Mutating a nanobody against GABA receptor-associated protein-like 1

The starting design is a 124-residue nanobody (VHH) that sits with all three CDR loops against its target, gamma-aminobutyric acid receptor-associated protein-like 1 from Osteoglossocephalai.

Target sequence: MSSQYQRSVPVEVRRAEGERVRAKHPDKIPIIVERAQRSRAPELDKKKYLVPSDLTVGQLCFLIRQRVSLRPEEALFFFVNNSLPPSSSPLSAVYEEHHEEDLFLYMTYSNESVYGA

Starting design: EVQLVESGGGVVQPGGSLRLSCAASGFTKSFVVMYWYRQAAGIERELIASILMRVFPQYVDSVKGRFTISRDNSENTMYLQMNSLRAEDTGLYYCTALSASGSGDFEIALKRYWGQGTLVTVSS

The two are predicted to dock like this:
């Protein structure tokens, strides 16, 4: 379903920001990262991220884990369009396939490997 | 100012080995991700390996099993061990690194730094 960011910010404002960010930082990917609705994982304080295009999904997941302060045995899974992208995929490839009209990539995280859990 | 300096390039025969180093100077924070790129003549620069902190090494298929990326725990220094070198590995090898830059309204604003490159020539 729609993200919390999309519900709180009009599309015209999001698109203007996405266009500005992509123009100013063409080597970087603007990403919205939010917790899946039913996940028991801790929620992030901030949801907007600007990351280099050659960072992989697995590398981003590791950085987010650090911010969520999960215990080592706790899993964290990232979803784009209700699917788990391969951890070795560069974010540029995920972005090219899945960015939205506002030029942001939307990702959710969960403590379970099934979206919505 | 931050500088990344590559070293260890040289001329080697096919099947040989080289170890590249990338050292940071003028920098007091740790890099989050470090990368090796290479550029052969007439080709765009290509990513060949990356490492997140001291974990999660990643490689492109053409170097898997032959190249190993690692980092020194006590320094902002990265290494690339290159074994079983082939003529197609010839090129200018660049170190690049990302540091956290917590500016603006974006939480992870990673700043990228590039080195000047070190030349590797594999000639038969």
């Amino acid at each position: 379903m729609s993200s919390q960011y999309q519900r709180s910010v009009p599309v015209e404002v999001r698109r203007a920001e996405g266009e500005r960010v992509r123009a100013k930082h063409p080597d970087k990917i603007p990403i919205i990262v939010e917790r899946a609705q039913r996940s028991r994982a801790p929620e992030l304080d901030k949801k907007k991220y600007l990351v280099p295009s050659d960072l992989t999904v697995g590398q981003l997941c590791f950085l987010i884990r650090q911010r969520v302060s999960l215990r080592p045995e706790e899993a964290l899974f990232f979803f784009v369009n209700n699917s788990l992208p391969p951890s070795s995929s560069p974010l540029s490839a995920v972005y090219e396939e899945h960015h939205e009209e506002d030029l942001f990539l939307y990702m959710t995280y969960s403590n379970e490997s099934v979206y919505g859990a | 100012e931050v500088q990344l300096v590559e070293s260890g390039g040289g001329v080697v025969q096919p099947g040989g080995s080289l170890r590249l180093s990338c050292a940071a100077s003028g920098f007091t924070k740790s890099f989050v991700v470090m990368y090796w790129y290479r550029q052969a003549a007439g080709i765009e620069r290509e990513l060949i390996a990356s490492i997140l902190m001291r974990v999660f090494p990643q490689y492109v298929d053409s170097v898997k099993g032959r190249f190993t990326i690692s980092r020194d725990n006590s320094e902002n220094t990265m290494y690339l061990q290159m074994n079983s070198l082939r003529a197609e590995d010839t090129g200018l090898y660049y170190c690049t690194a990302l540091s956290a830059s917590g500016s603006g309204d974006f939480e992870i604003a990673l700043k990228r730094y590039w080195g000047q490159g070190t030349l590797v020539t594999v000639s038969s």

Residues are numbered sequentially along each chain, without an antibody scheme. The binder's CDR2 lays L52, M53 and F56 against F62 on a target helix. In CDR3, F106 nestles among target residues including V21, Y49 and L50, while E107 pairs with target R67. Binder Y35, Y37 and R112 gather around target D54, in a loop.

All structures and outcomes here are computed predictions about the interface, not measurements. Each trial mutates the best binder so far, called the parent, and its mutations carry forward only if they improve on it.

1. Q: Were the binder to carry Y35I and R112K, how would it fare relative to the parent? A: Likely worse. In the parent, Y35 in CDR1 rests against target D54, and R112 in CDR3 forms a salt bridge with it. The variant cannot be placed reliably, so its contacts are unknown. Lysine keeps the charge, which suggests that arginine's shape, the tyrosine, or both matter.

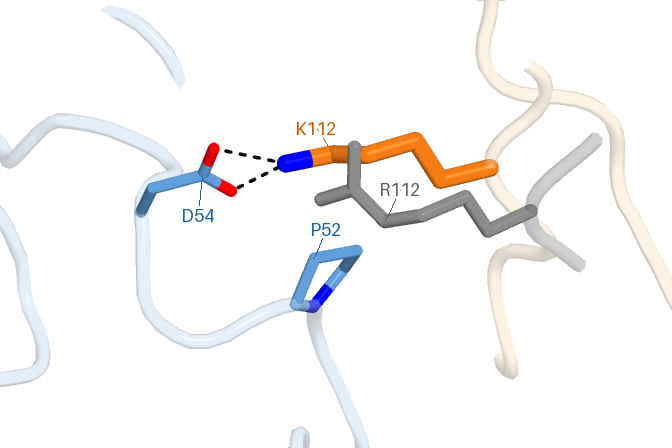
R112K near target P52 and D54, with the old side chain gray, the new one orange and target residues blue. In every panel, a dashed line is a polar contact in that particular model; the text goes by what most predictions agree on, which may be fewer bonds.

2. Q: Do L52R and R112Y render the binder less effective? A: Yes, it is predicted to be less effective. The parent's L52 lies against target Q59, F62 and L63. Arginine brings a charge to that largely nonpolar patch, while tyrosine at 112 cannot form a salt bridge with target D54. No dependable pose emerges, and either change could be responsible.

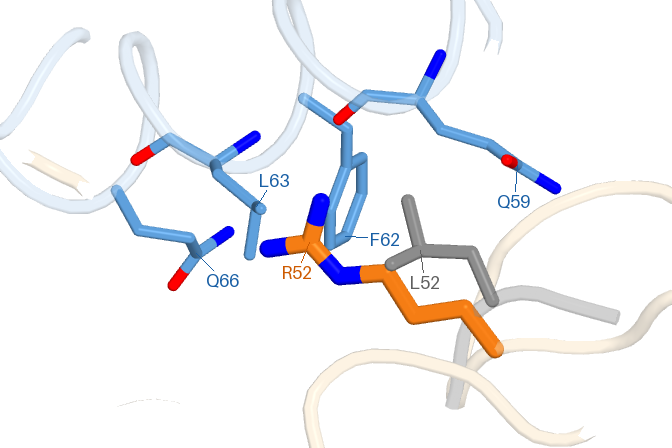
L52R laid onto the parent's pose, beside target Q59, F62, L63 and Q66.

3. Q: Is the variant with V33Y and L52A better, worse or the same? A: About the same in the prediction, so the parent stays. V33 in CDR1 only grazes target L55 and Q59, whereas Y33 hydrogen-bonds to the backbone of target Q59 and lies against F62 and L63. The shortened binder residue 52 keeps only target F62.

The pose shifts, adding hydrogen bonds with target K48 but losing those from binder Y37 to target D54 and binder S50 to target Q59. The tyrosine may cover what the leucine vacates, with gains and losses cancelling.

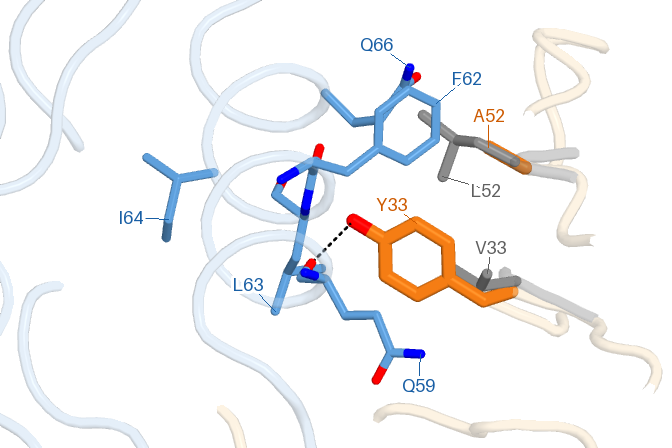
V33Y and L52A near target Q59, F62 and L63, with the parent laid onto the new pose.

4. Q: Which tag fits S50H with I108L: better, worse or tie? A: Worse, as modelled. The parent's S50 in CDR2 hydrogen-bonds to target Q59, and I108 in CDR3 just brushes target L50. A histidine ring may be too bulky for the serine's place, but the variant's position is too uncertain to confirm this.

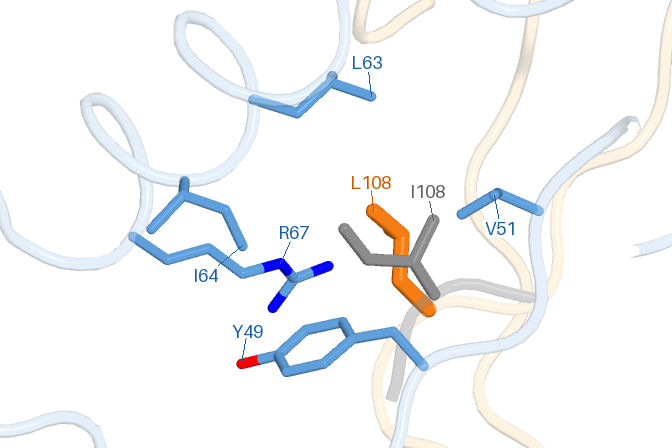
I108L with target Y49, V51, L63, I64 and R67.

5. Q: Do L98I and R112Y weaken binding? A: Yes, they are predicted to. L98 in CDR3 leans on target P52 in the parent, and isoleucine branches closer to the backbone, which could alter that fit. There is no trustworthy pose to inspect. Losing the salt bridge from R112 to target D54 is again a plausible cause, though not an isolated one.

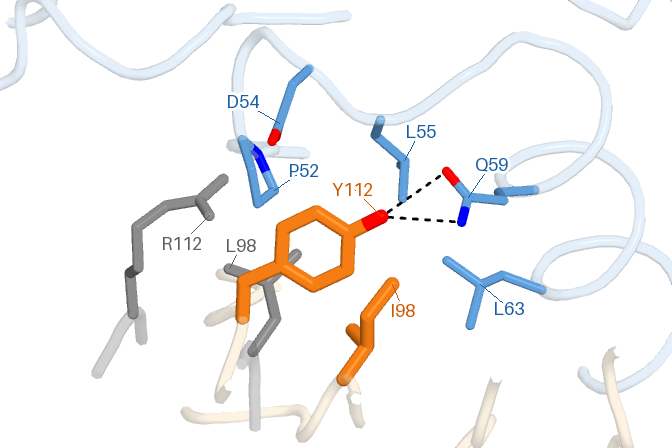
L98I and R112Y near target P52, D54 and L55.

6. Q: Which direction does binding move with E107P and L110Q? A: Sharply upward in the prediction, and this variant becomes the parent. E107 in CDR3 touches target K46 and Y49, forms a salt bridge with R67 and shares a backbone hydrogen bond with K48. Proline keeps only the Y49 contact. Binder L110 rests on target P52 and L63, whereas glutamine merely skims K28 and L50.

Elsewhere, binder F106 loses target F104, while binder F56 gains contact with target G58 and Q59, including a backbone hydrogen bond to Q59. The local losses do not explain the improvement. Proline may stiffen CDR3, or the pair may let CDR2 settle more closely.

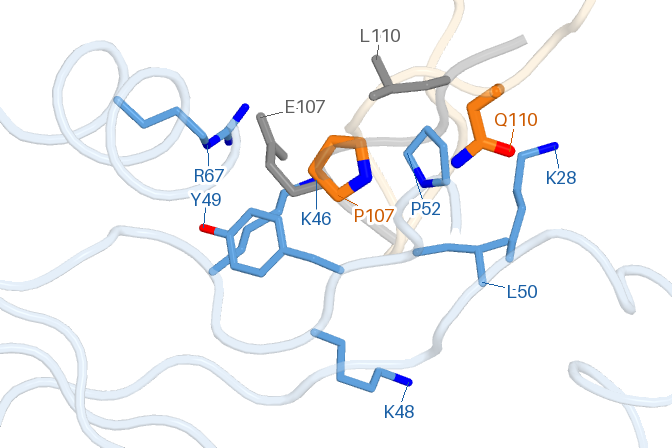
E107P and L110Q among target K28, K48, Y49, L50, P52 and R67.

7. Q: Were the binder to carry Y35R and A109S, how would it fare against the new parent? A: Likely far worse. The parent's Y35 both touches and hydrogen-bonds to target D54, while A109 in CDR3 scarcely reaches target K28 and P52. Arginine might seem a natural partner for aspartate, yet the variant finds no convincing placement. With binder R112 already paired there, a second positive charge may be unwelcome.

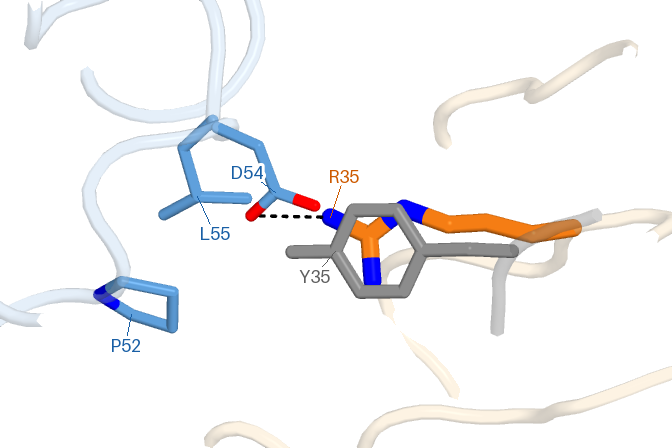
Y35R beside target P52, D54 and L55.

8. Q: Do Y35R and S50Q make the binder less effective? A: Yes, it is expected to be far less effective. They replace the side chains that hydrogen-bond to target D54 and Q59, respectively, and the resulting pose is unresolved. Both replacements can form hydrogen bonds, so reach and geometry may matter more than polarity alone.

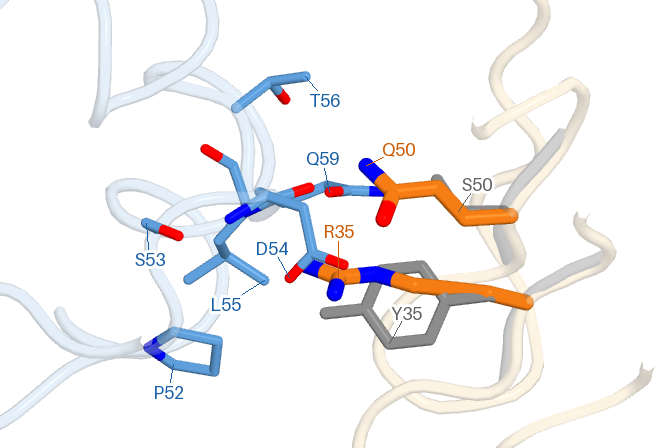
Y35R and S50Q laid onto the parent's pose, near target D54, T56 and Q59.

9. Q: Is the variant with V32Y and L52P better, worse or the same? A: Far worse, by prediction. The parent's V32 in CDR1 hardly meets target L63, but its L52 covers target Q59, F62 and L63. New contacts cannot be assigned. Since alanine at 52 is tolerated alongside V33Y, the trouble may be proline's backbone constraint, uncompensated loss of packing, or bulk at 32.

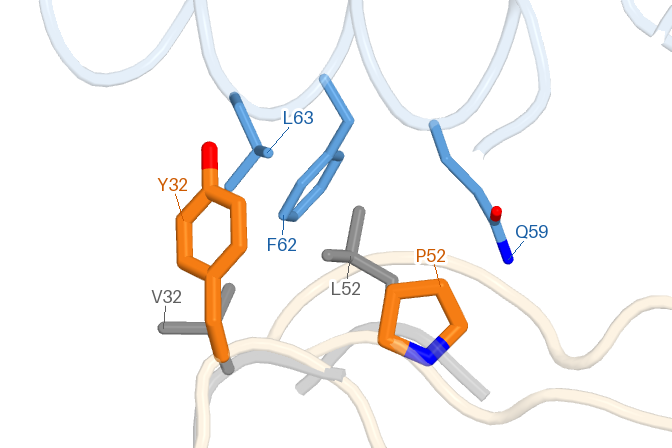
V32Y and L52P laid onto the parent's pose, with target Q59, F62 and L63.

10. Q: Which tag fits V55W with A109Y: better, worse or tie? A: Worse, by a wide computed margin. In the parent, V55 in CDR2 sits against target F62, and A109 lies at the fringe of target K28 and P52. Two large rings may crowd these spaces, although no reliable pose shows whether either does.

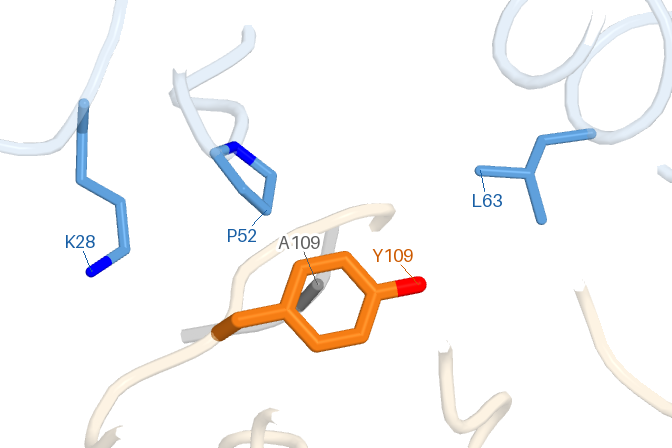
A109Y near target K28, P52 and L63.

11. Q: Do M53S and R112H weaken binding? A: Yes, predicted binding falls greatly. The parent's M53 makes only glancing contact with target F62, L63 and Q66, while R112 holds the salt bridge to target D54. Histidine is shorter and mostly uncharged, so it probably substitutes poorly. The variant has no settled placement, and M53S may also contribute.

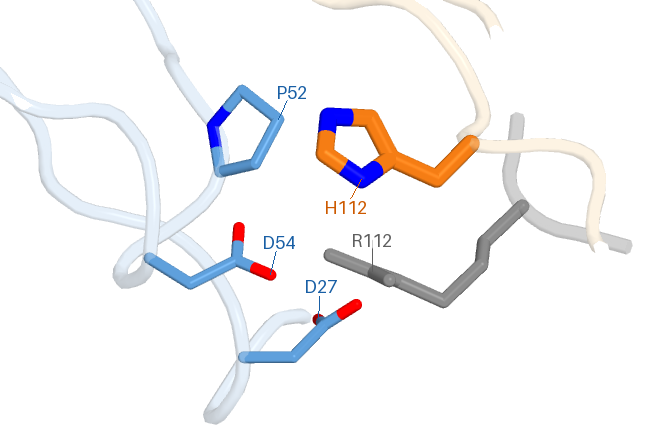
R112H with target D27, P52 and D54.

12. Q: Which direction does binding move with D105K and F106K? A: Steeply downward, as modelled. The parent's D105 in CDR3 forms a salt bridge with target K48, and F106 lies among target V21, K48, Y49 and L50. The variant's pose is uncertain, but the lysines would plausibly repel target K48 and put charge on a greasy surface.

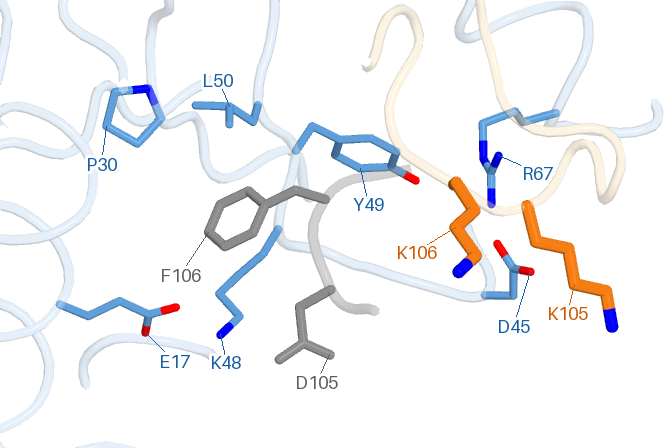
D105K and F106K laid onto the parent's pose, near target K48, Y49 and L50.

13. Q: Were the binder to carry F106V and P107L, how would it fare? A: Likely better, and both mutations join the parent. Binder residue 106 leaves the patch around target V21 for L63. Where proline touches only target Y49, L107 reaches Y49, V51, L60, L63 and I64, and shares a backbone hydrogen bond with target L50.

Binder D105 also gains a salt bridge with target R67, binder I108 meets target K46, and binder Q110 hydrogen-bonds to target K28. Leucine appears to fill a hydrophobic pocket between strand and helix, and it restores the backbone NH that proline lacks. The smaller residue at 106 may help the loop adopt this fit.

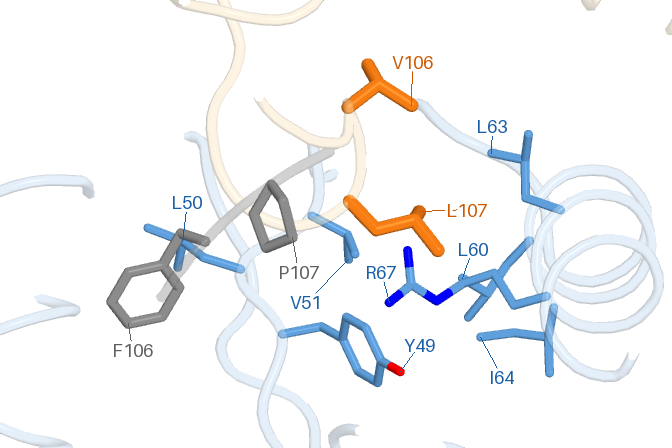
F106V and P107L among target Y49, V51, L60, L63 and I64, with the parent laid onto the new pose.

14. Q: Do L107V and A109I render the binder less effective? A: Yes, far less, according to the prediction. In a different pose, V107 touches target K46, Y49 and R67, giving up leucine's contacts with V51, L60, L63 and I64. A109 has no consistent partner, whereas I109 meets target V51, P52 and L63. Both new residues share backbone hydrogen bonds with target L50, and V107 also with K48. These additions apparently cannot make up for leucine's fit in the pocket.

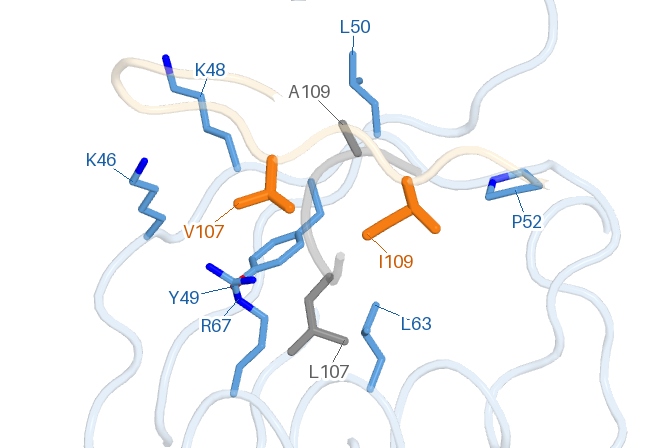
L107V and A109I near target K48, Y49, L50, P52 and L63, with the parent laid onto the new pose.

15. Q: Is the variant with V106Y and Q110S better, worse or the same? A: It is computed to be far worse. Y106 touches target L63, as valine does. Q110 hydrogen-bonds to target K28 and the L50 backbone and rests on P52, whereas serine only grazes K28. Binder L107 also loses target I64, and binder I108 loses target K46. Serine is probably too short, and tyrosine may nudge the loop outward.

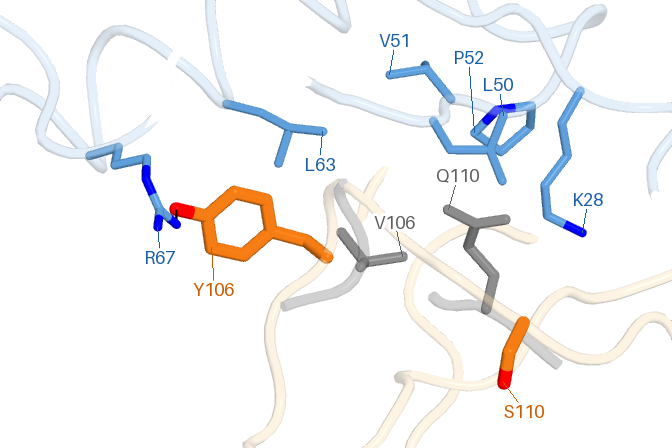
V106Y and Q110S with target K28, L50, P52 and L63.

16. Q: Which tag fits V106Y with L107V: better, worse or tie? A: Worse, with a large predicted drop. Binder residue 106 moves from target L63 to E17, V21, K48 and L50, hydrogen-bonding to E17. V107 again trades most of the pocket for target K46 and R67, with backbone bonds to K48 and L50. As the pose shifts, binder D105 pairs with target K48, but binder Y35 loses target D54. The new contacts seem not to repay the losses at the pocket and D54.

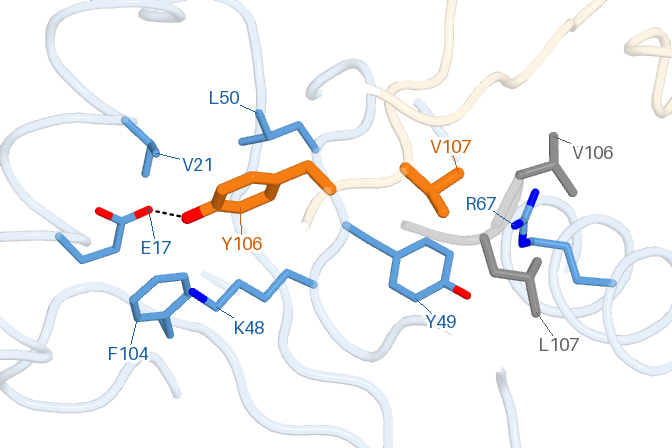
V106Y and L107V near target E17, V21, K48, Y49 and R67, with the parent laid onto the new pose.

The best design overall comes from trial 13 and differs from the start by F106V, E107L and L110Q. It is predicted to bind far better than the starting design, with moderate confidence in its modelled interface.

Final design: EVQLVESGGGVVQPGGSLRLSCAASGFTKSFVVMYWYRQAAGIERELIASILMRVFPQYVDSVKGRFTISRDNSENTMYLQMNSLRAEDTGLYYCTALSASGSGDVLIAQKRYWGQGTLVTVSS

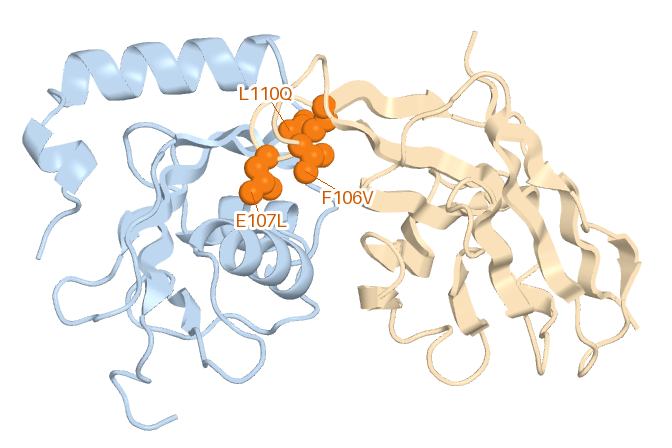
The final complex, with the target pale blue, the binder pale orange and side chains that differ from the start as orange spheres.

Against this target, the predictions favor a leucine-sized hydrophobic side chain at binder position 107, reaching target Y49, V51, L60, L63 and I64 while its backbone pairs with target L50. Around it they favor a compact valine at 106, an aspartate at 105 for target R67, and a glutamine at 110 long enough to reach target K28 and the L50 backbone.

They also favor keeping binder Y35, Y37 and R112 around target D54, and a small hydrogen-bonding serine at 50 for target Q59. The target helix around F62 suits nonpolar cover from binder L52, M53, V55 and F56, although tyrosine at 33 with alanine at 52 does about as well in the starting design.

The predictions disfavor variants that replace R112, put positive charge at binder positions 35, 52, 105 or 106, enlarge 50 or 109, place tyrosine at 106, or shorten L107 to valine or Q110 to serine. Every trial changes two residues, so these single-position preferences remain inferences. Extra hydrogen bonds bring no predicted benefit when they come at the cost of the pocket or the hold on target D54.